A lysine in a surface loop, flanked by an aspartate and close to a hydrophobic stretch of strand, marks this site on human microtubule-associated protein 1 light chain 3 gamma, an autophagy protein. The binder is a nanobody, numbered sequentially rather than by an antibody scheme. Nothing here is measured: structures and outcomes alike are computed predictions.

Target: MPPPQKIPSVRPFKQRKSLAIRQEEVAGIRAKFPNKIPVVVERYPRETFLPPLDKTKFLVPQELTMTQFLSIIRSRMVLRATEAFYLLVNNKSLVSMSATMAEIYRDYKDEDGFVYMTYASQETFG

Starting nanobody: QLQLVESGGGLVQPGGSLRLSCEASGSISGILEMAWYRQAPGKQRELVAWITADVWTDYADSVKGRFTISRDNAKNTVYLQMNSLRPEDTAIYYCAALQLRGDPATLHWGKGTPVTVSS

Structure prediction before any mutation:
Amino acid sequence: MPPPQKIPSVRPFKQRKSLAIRQEEVAGIRAKFPNKIPVVVERYPRETFLPPLDKTKFLVPQELTMTQFLSIIRSRMVLRATEAFYLLVNNKSLVSMSATMAEIYRDYKDEDGFVYMTYASQETFG
Amino acid sequence: QLQLVESGGGLVQPGGSLRLSCEASGSISGILEMAWYRQAPGKQRELVAWITADVWTDYADSVKGRFTISRDNAKNTVYLQMNSLRPEDTAIYYCAALQLRGDPATLHWGKGTPVTVSS
Repeated sequence: MPPPQKIPSVRPFKQRKSLAIRQEEVAGIRAKFPNKIPVVVERYPRETFLPPLDKTKFLVPQELTMTQFLSIIRSRMVLRATEAFYLLVNNKSLVSMSATMAEIYRDYKDEDGFVYMTYASQETFG
Repeated sequence: QLQLVESGGGLVQPGGSLRLSCEASGSISGILEMAWYRQAPGKQRELVAWITADVWTDYADSVKGRFTISRDNAKNTVYLQMNSLRPEDTAIYYCAALQLRGDPATLHWGKGTPVTVSS
């Protein structure tokens, strides 16, 4: 495996897309998939240890737990077995690992209708 | 024991088209999404397109408008229609499936199908 290249800084999804565009995208998703939760997952601003995530937008079943979602995010990274990370809602809140995406959507959805999460290493966050 | 077998790669001139197929077999329950990745020589593998079980699709910016992902659930097969191909699309294309069956989620990979776009 070649050594990883330096991870380029990517502008946050909210800075790349206007509110109107984000709202229109969510409206289309929710109309077509009413039992699914649209989630944007990005790197925590100060994170320097974890590898990049291969995509930003996820559409997940409303009954999915945070434990299951964390495993989905982990599966998309190349991590050693001993490496751990956190998912923060709205860039600051740790939520129960048993919380469902439906509960998180109810309590934390953005004004645009996405749920926003960031991933961070234990070294960075904790 | 989920198996993913890609086909449809080959040599094509710039501006041409190819259609890739990926058939899933074996332990196919719990597949949440399937995707196409590609890896050019000396580069990192990159996500190209994905499709969920509910037929929600999205694409990397570099291929939007040229590539279309679709699925045939009766055949457990996902397709990538690649139009207006460019030399920079040259890569090995890999099918992937994200599977969650109560255990930690696993991203499964096919062996890849090579695509060469050359004038």

Each step swaps nanobody residues in the template, the best design so far, and is judged against it.

Step 1 swaps threonine 52 to glutamate, aspartate 54 to glutamate and leucine 98 to aspartate. In CDR2, Thr52 has no stable partner, while Asp54 meets target Phe33 and Lys36; in CDR3, Leu98 rests on target Ile72. Predicted binding is greatly reduced. No reliable pose emerges, perhaps because a charge replaces a hydrophobic contact.

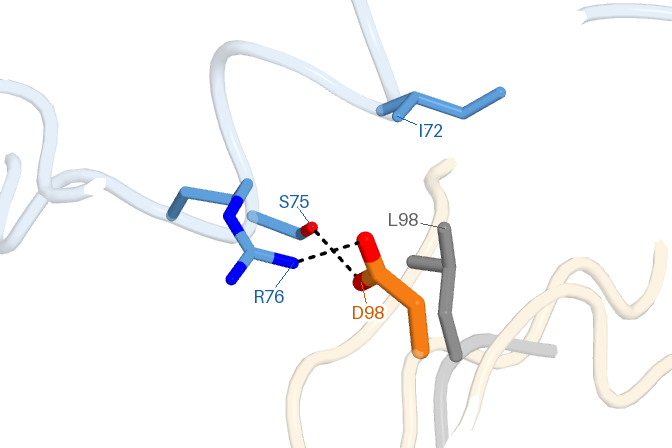
Leucine 98 to aspartate, old side chain gray and new orange, with target Ile72, Ser75 and Arg76 in blue. The close-ups each come from a single predicted structure, whose polar contacts are dashed; some don't hold up in repeat predictions, and the text doesn't count them.

Step 2 swaps leucine 32 to isoleucine in CDR1, and leucine 98 to phenylalanine and aspartate 103 to proline in CDR3. Leu32 grazes target Ile72, Leu98 packs against it, and Asp103 is unengaged. This is a better predicted binder and becomes the template. Ile32 settles on target Ile72, Phe98 covers target Ser75 and Arg76, and Pro103 brushes target Ser71. Broader packing along the helix probably helps, though no swap is isolated.

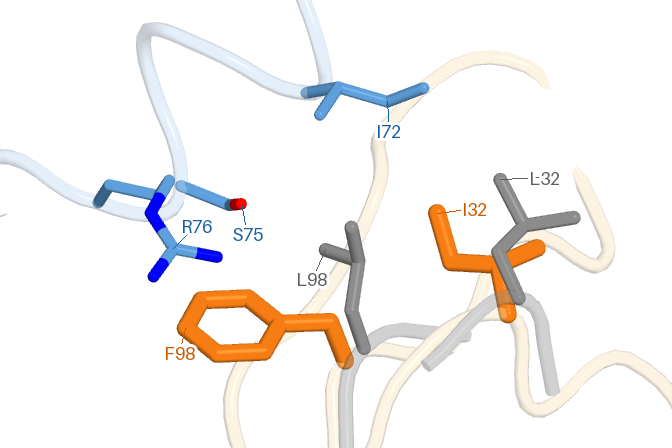
Leucine 98 to phenylalanine and leucine 32 to isoleucine, with target Ile72, Ser75 and Arg76.

Step 3 swaps isoleucine 28 to threonine in CDR1, threonine 52 to glutamate and aspartate 54 to glutamate. Only Asp54 has steady partners, target Phe33 and Lys36. The result is far inferior by the score. Glu52 gains a salt bridge to target Lys55, which may not repay the lost bridge to target Lys36.

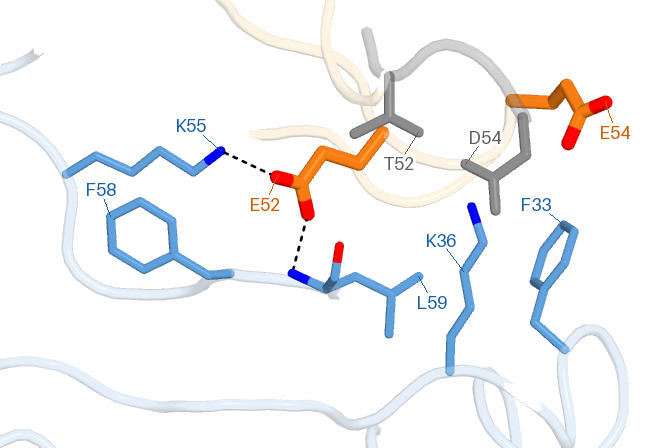
Threonine 52 and aspartate 54 to glutamate, with target Phe33, Lys36, Lys55 and Leu59.

Step 4 swaps aspartate 54 to isoleucine, phenylalanine 98 to methionine and proline 103 to leucine, altering contacts with target Phe33, Lys36, Ser71, Ser75 and Arg76. The combination is predicted to be very damaging. Ile54 packs against target Phe33, Lys36 and Leu59, and Leu103 reaches target Gln68, but Met98 misses target Ser75. The added packing seems a poor substitute for a salt bridge and an aromatic ring.

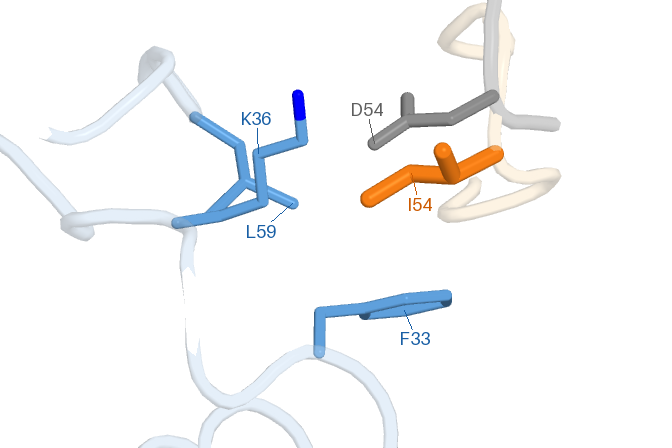
Aspartate 54 to isoleucine, with target Phe33, Lys36 and Leu59.

Step 5 swaps aspartate 54 to glutamate, phenylalanine 98 to leucine and proline 103 to aspartate. Asp54 pairs with target Lys36, while the others face the helix bearing target Ser71 and Arg76. Predicted binding is sharply reduced, with no dependable placement. Undoing much of step 2 plausibly contributes.

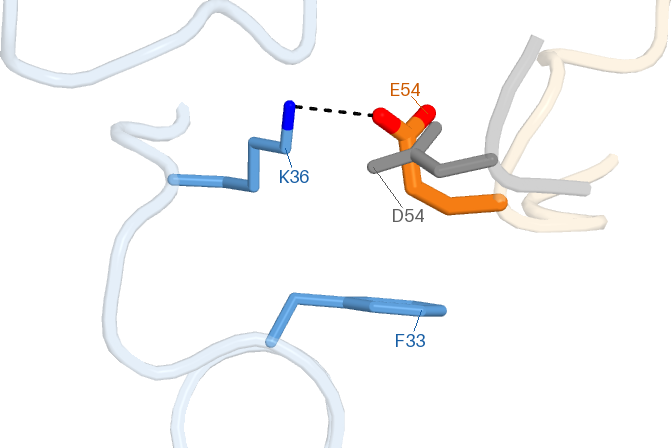
Aspartate 54 to glutamate, with target Phe33 and Lys36.

Step 6 swaps glutamate 33 to aspartate, tryptophan 56 to phenylalanine and phenylalanine 98 to glutamine. Glu33 in CDR1 bridges target Lys55 and Arg76, Trp56 in CDR2 covers target Phe33 and Lys57 through Leu59, and Phe98 lies on target Ser75 and Arg76. This is a much poorer predicted binder. Its position is uncertain, possibly because smaller side chains cannot span those contacts.

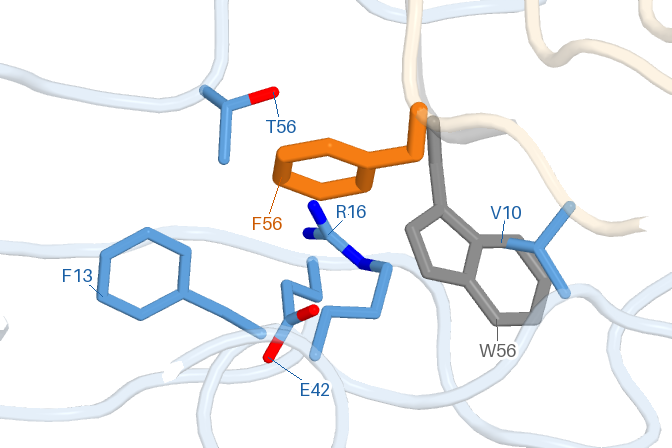
Tryptophan 56 to phenylalanine, the old binder overlaid on the new pose, with target Val10, Phe13 and Arg16.

Step 7 swaps isoleucine 32 to tyrosine, phenylalanine 98 to alanine and leucine 100 to isoleucine. Ile32 contacts target Ile72, Phe98 covers target Ser75 and Arg76, and Leu100 in CDR3 skims target Leu64, Gln68 and Ile72. By the score, the variant is far inferior. Tyr32 keeps target Ile72 and Ile100 meets target Gln68, but Ala98 hardly reaches target Arg76, suggesting that the ring is missed.

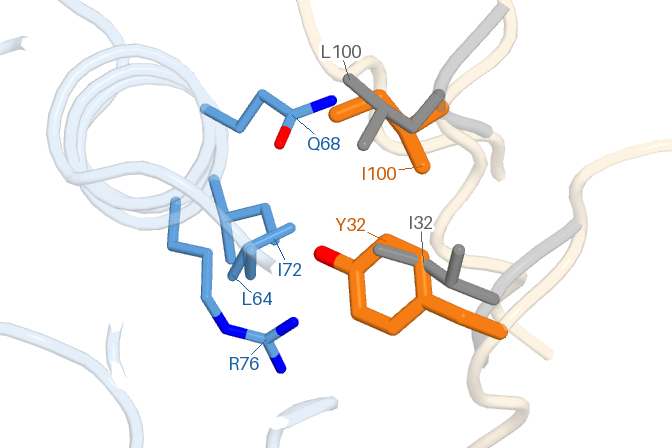
Leucine 100 to isoleucine and isoleucine 32 to tyrosine, with target Leu64, Gln68 and Ile72.

Step 8 swaps phenylalanine 98 to tyrosine, proline 103 to serine and leucine 107 to histidine, all in CDR3. Phe98 sits on target Ser75 and Arg76; the others graze target Ser71 and Ser75, respectively. Predicted binding is essentially unchanged, and the template stays. Tyr98 retains target Arg76 and His107 hydrogen-bonds to the backbone of target Ser75, so another aromatic ring at 98 appears tolerated.

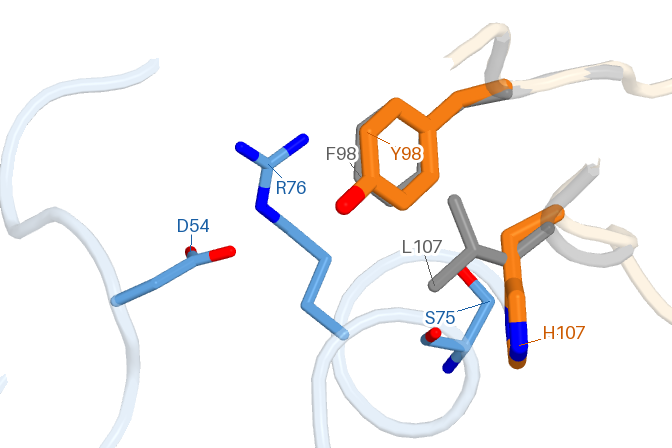
Phenylalanine 98 to tyrosine and leucine 107 to histidine, with target Asp54, Ser75 and Arg76.

Step 9 swaps isoleucine 32 to methionine, valine 55 to leucine and tryptophan 56 to leucine. Ile32 touches target Ile72, Val55 in CDR2 brushes target Phe33, and Trp56 spans that ring and the target strand. Predicted binding is severely reduced. No trustworthy complex results; losing the broad tryptophan surface is a likely cause.

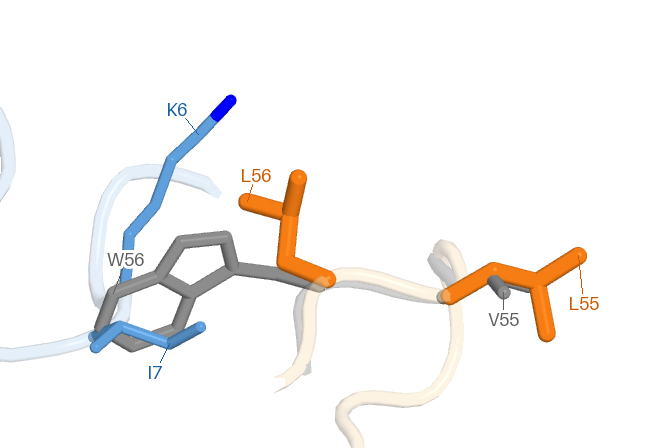
Tryptophan 56 and valine 55 to leucine, the old binder overlaid on the new pose, with target Lys6 and Ile7.

Step 10 swaps tryptophan 50 to alanine, proline 103 to tyrosine and alanine 105 to asparagine. Trp50 in CDR2 leans on target Lys55, Pro103 skims target Ser71, and Ala105 in CDR3 fits against target Ser71 and Ile72. A far poorer predicted binder results. Ala50 and Tyr103 make only glancing contact, and Asn105 hydrogen-bonds to target Ser71 without the former packing. Lost bulk at 50 and crowding at 105 could both matter.

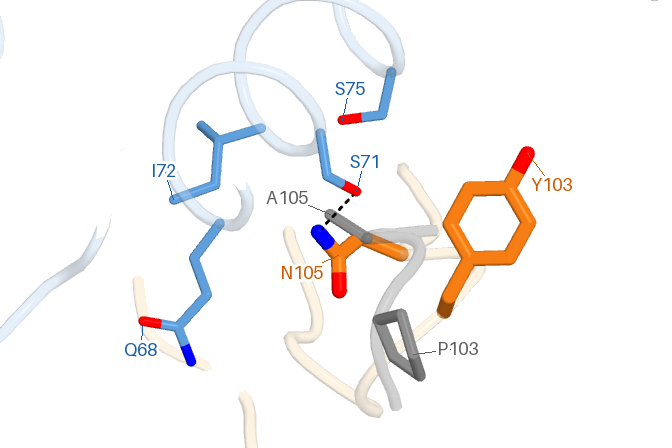
Alanine 105 to asparagine and proline 103 to tyrosine, with target Gln68, Ser71 and Ile72.

Step 11 swaps threonine 52, aspartate 54 and valine 55 each to glutamate. Thr52 is unengaged, Asp54 meets target Phe33 and Lys36, and Val55 grazes target Phe33. Predicted binding is slightly improved, making this the template. Glu52 pairs with target Lys55 and hydrogen-bonds to the backbone of target Leu59, Glu54 only brushes target Phe33, and Glu55 bridges to target Lys32. That bridge may explain the contrast with step 3, although that variant also differs at position 28.

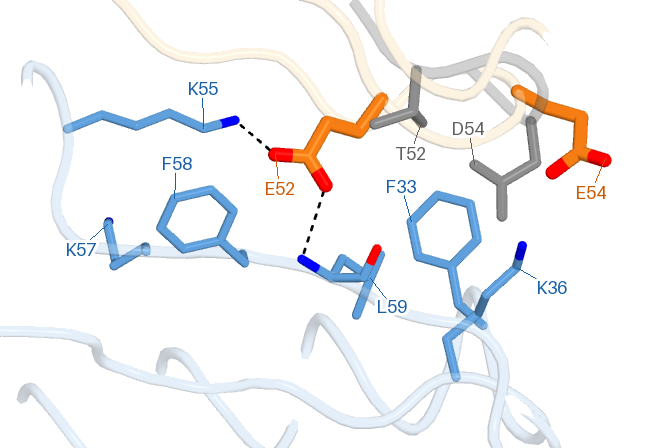
Threonine 52 and aspartate 54 to glutamate, with target Phe33, Lys36, Lys55 and Leu59.

Step 12 swaps glutamate 33 to tryptophan, replacing a partner of target Lys55 and Arg76. Alone, this is predicted to be highly damaging. The nanobody finds no convincing position, presumably because a bulky neutral ring cannot replace an acid between positive charges.

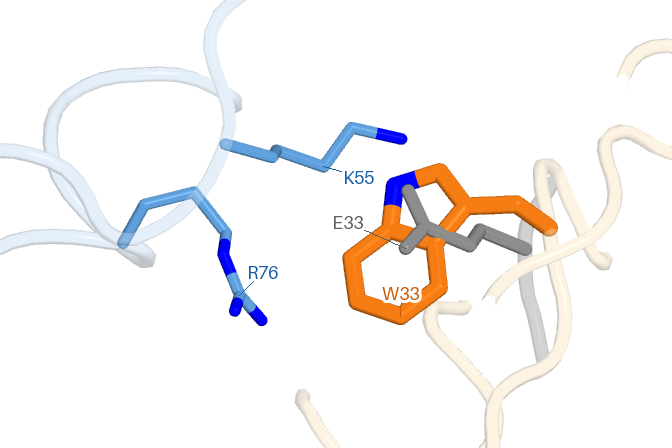
Glutamate 33 to tryptophan, with target Lys55 and Arg76.

Step 13 swaps glutamate 54 to isoleucine, where the old residue merely skims target Phe33. Predicted binding is greatly reduced. Ile54 makes the same faint contact, so its own contacts do not explain this. Packing is lost elsewhere, including Trp56 on target Phe33, and negative charge may suit this lysine-rich area even without a salt bridge.

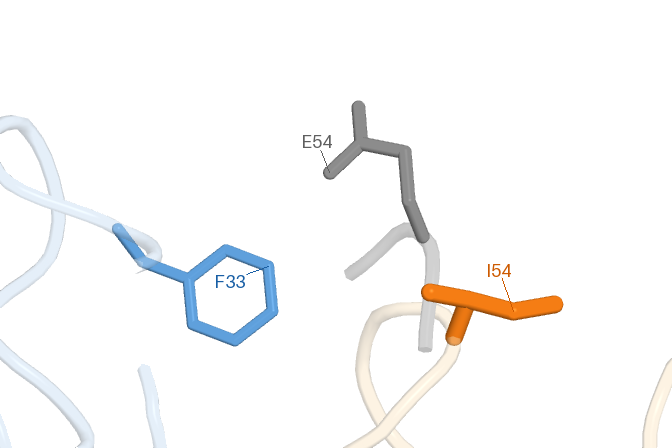
Glutamate 54 to isoleucine, with target Phe33.

Step 14 swaps proline 104 to threonine in CDR3, where the proline lightly touches target Ser71. The variant is superior by the score and becomes the template. Thr104 touches just as lightly, but the backbone of nanobody Gly102 now hydrogen-bonds to target Gln68. Removing proline's constraint may let the loop settle against the helix.

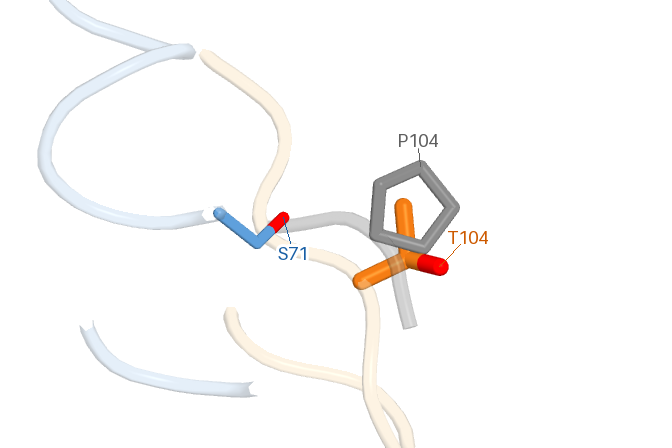
Proline 104 to threonine, with target Ser71.

Step 15 swaps glutamate 52 to phenylalanine, tryptophan 56 to serine and phenylalanine 98 to aspartate. Glu52 holds target Lys55 and Leu59, Trp56 covers target Ile29, Phe33 and the strand, and Phe98 meets target Ser75 and Arg76. This is a much poorer predicted binder. Phe52 touches target Leu59, Ser56 keeps only target Phe33, and Asp98 bridges to target Arg76. The new charge pair apparently cannot offset the lost packing and Glu52 bonds.

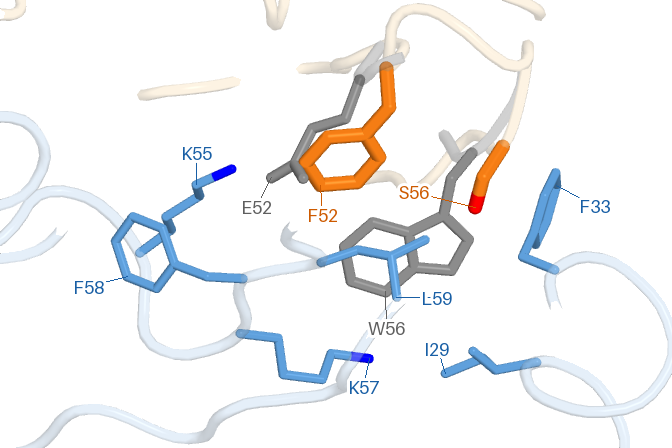
Tryptophan 56 to serine and glutamate 52 to phenylalanine, with target Ile29, Phe33, Lys55 and Leu59.

Step 16 swaps glutamate 52 to isoleucine, phenylalanine 98 to aspartate and proline 103 to aspartate. Glu52 and Phe98 have the partners just described, and Pro103 grazes target Thr67, Gln68 and Ser71. Predicted binding is strongly reduced. Ile52 packs against target Phe58 and Leu59, and both aspartates form polar bonds with the target helix. Stripping water from these acids, while giving up the Glu52 bonds, may cost more than it returns.

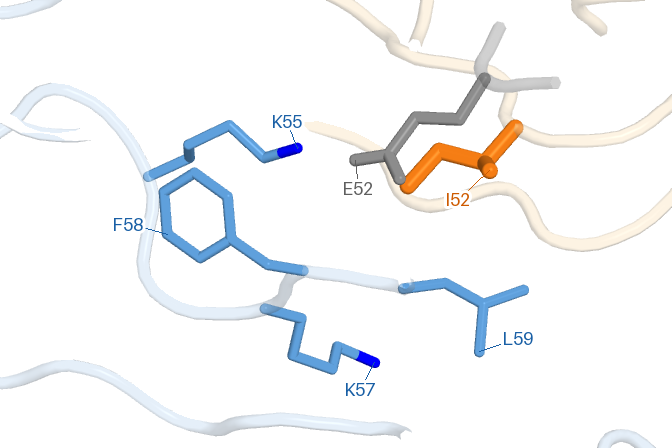
Glutamate 52 to isoleucine, with target Lys55, Phe58 and Leu59.

The best design is the template from step 14, a far better predicted binder than the start, with a confidently modelled interface. It carries Ile32, Glu52, Glu54, Glu55, Phe98, Pro103 and Thr104.

Final nanobody: QLQLVESGGGLVQPGGSLRLSCEASGSISGIIEMAWYRQAPGKQRELVAWIEAEEWTDYADSVKGRFTISRDNAKNTVYLQMNSLRPEDTAIYYCAAFQLRGPTATLHWGKGTPVTVSS

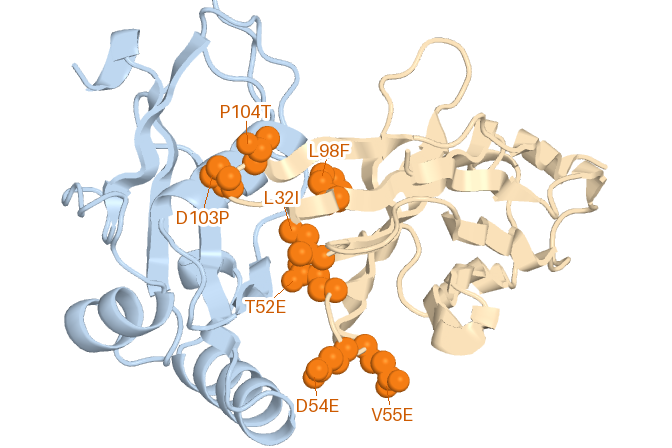
The final complex, target pale blue and binder pale orange, with side chains that differ from the start as orange spheres.

The predictions favor acids facing the target's basic residues: nanobody Glu33 between target Lys55 and Arg76, Glu52 at target Lys55, Glu55 at target Lys32, and an acid at position 54. They also favor broad rings, with Trp50 on target Lys55, Trp56 across target Phe33 and the strand, and phenylalanine or tyrosine at 98 against target Arg76. Along that helix, they prefer hydrophobic Ile32, small Ala105 and threonine over proline at nanobody position 104. Only positions 33, 54 and 104 are tested alone; the other preferences are inferred from combined swaps. The predictions argue against trading the acids for hydrophobic side chains, shrinking the rings, or placing aspartate at 98, even when it gains a salt bridge.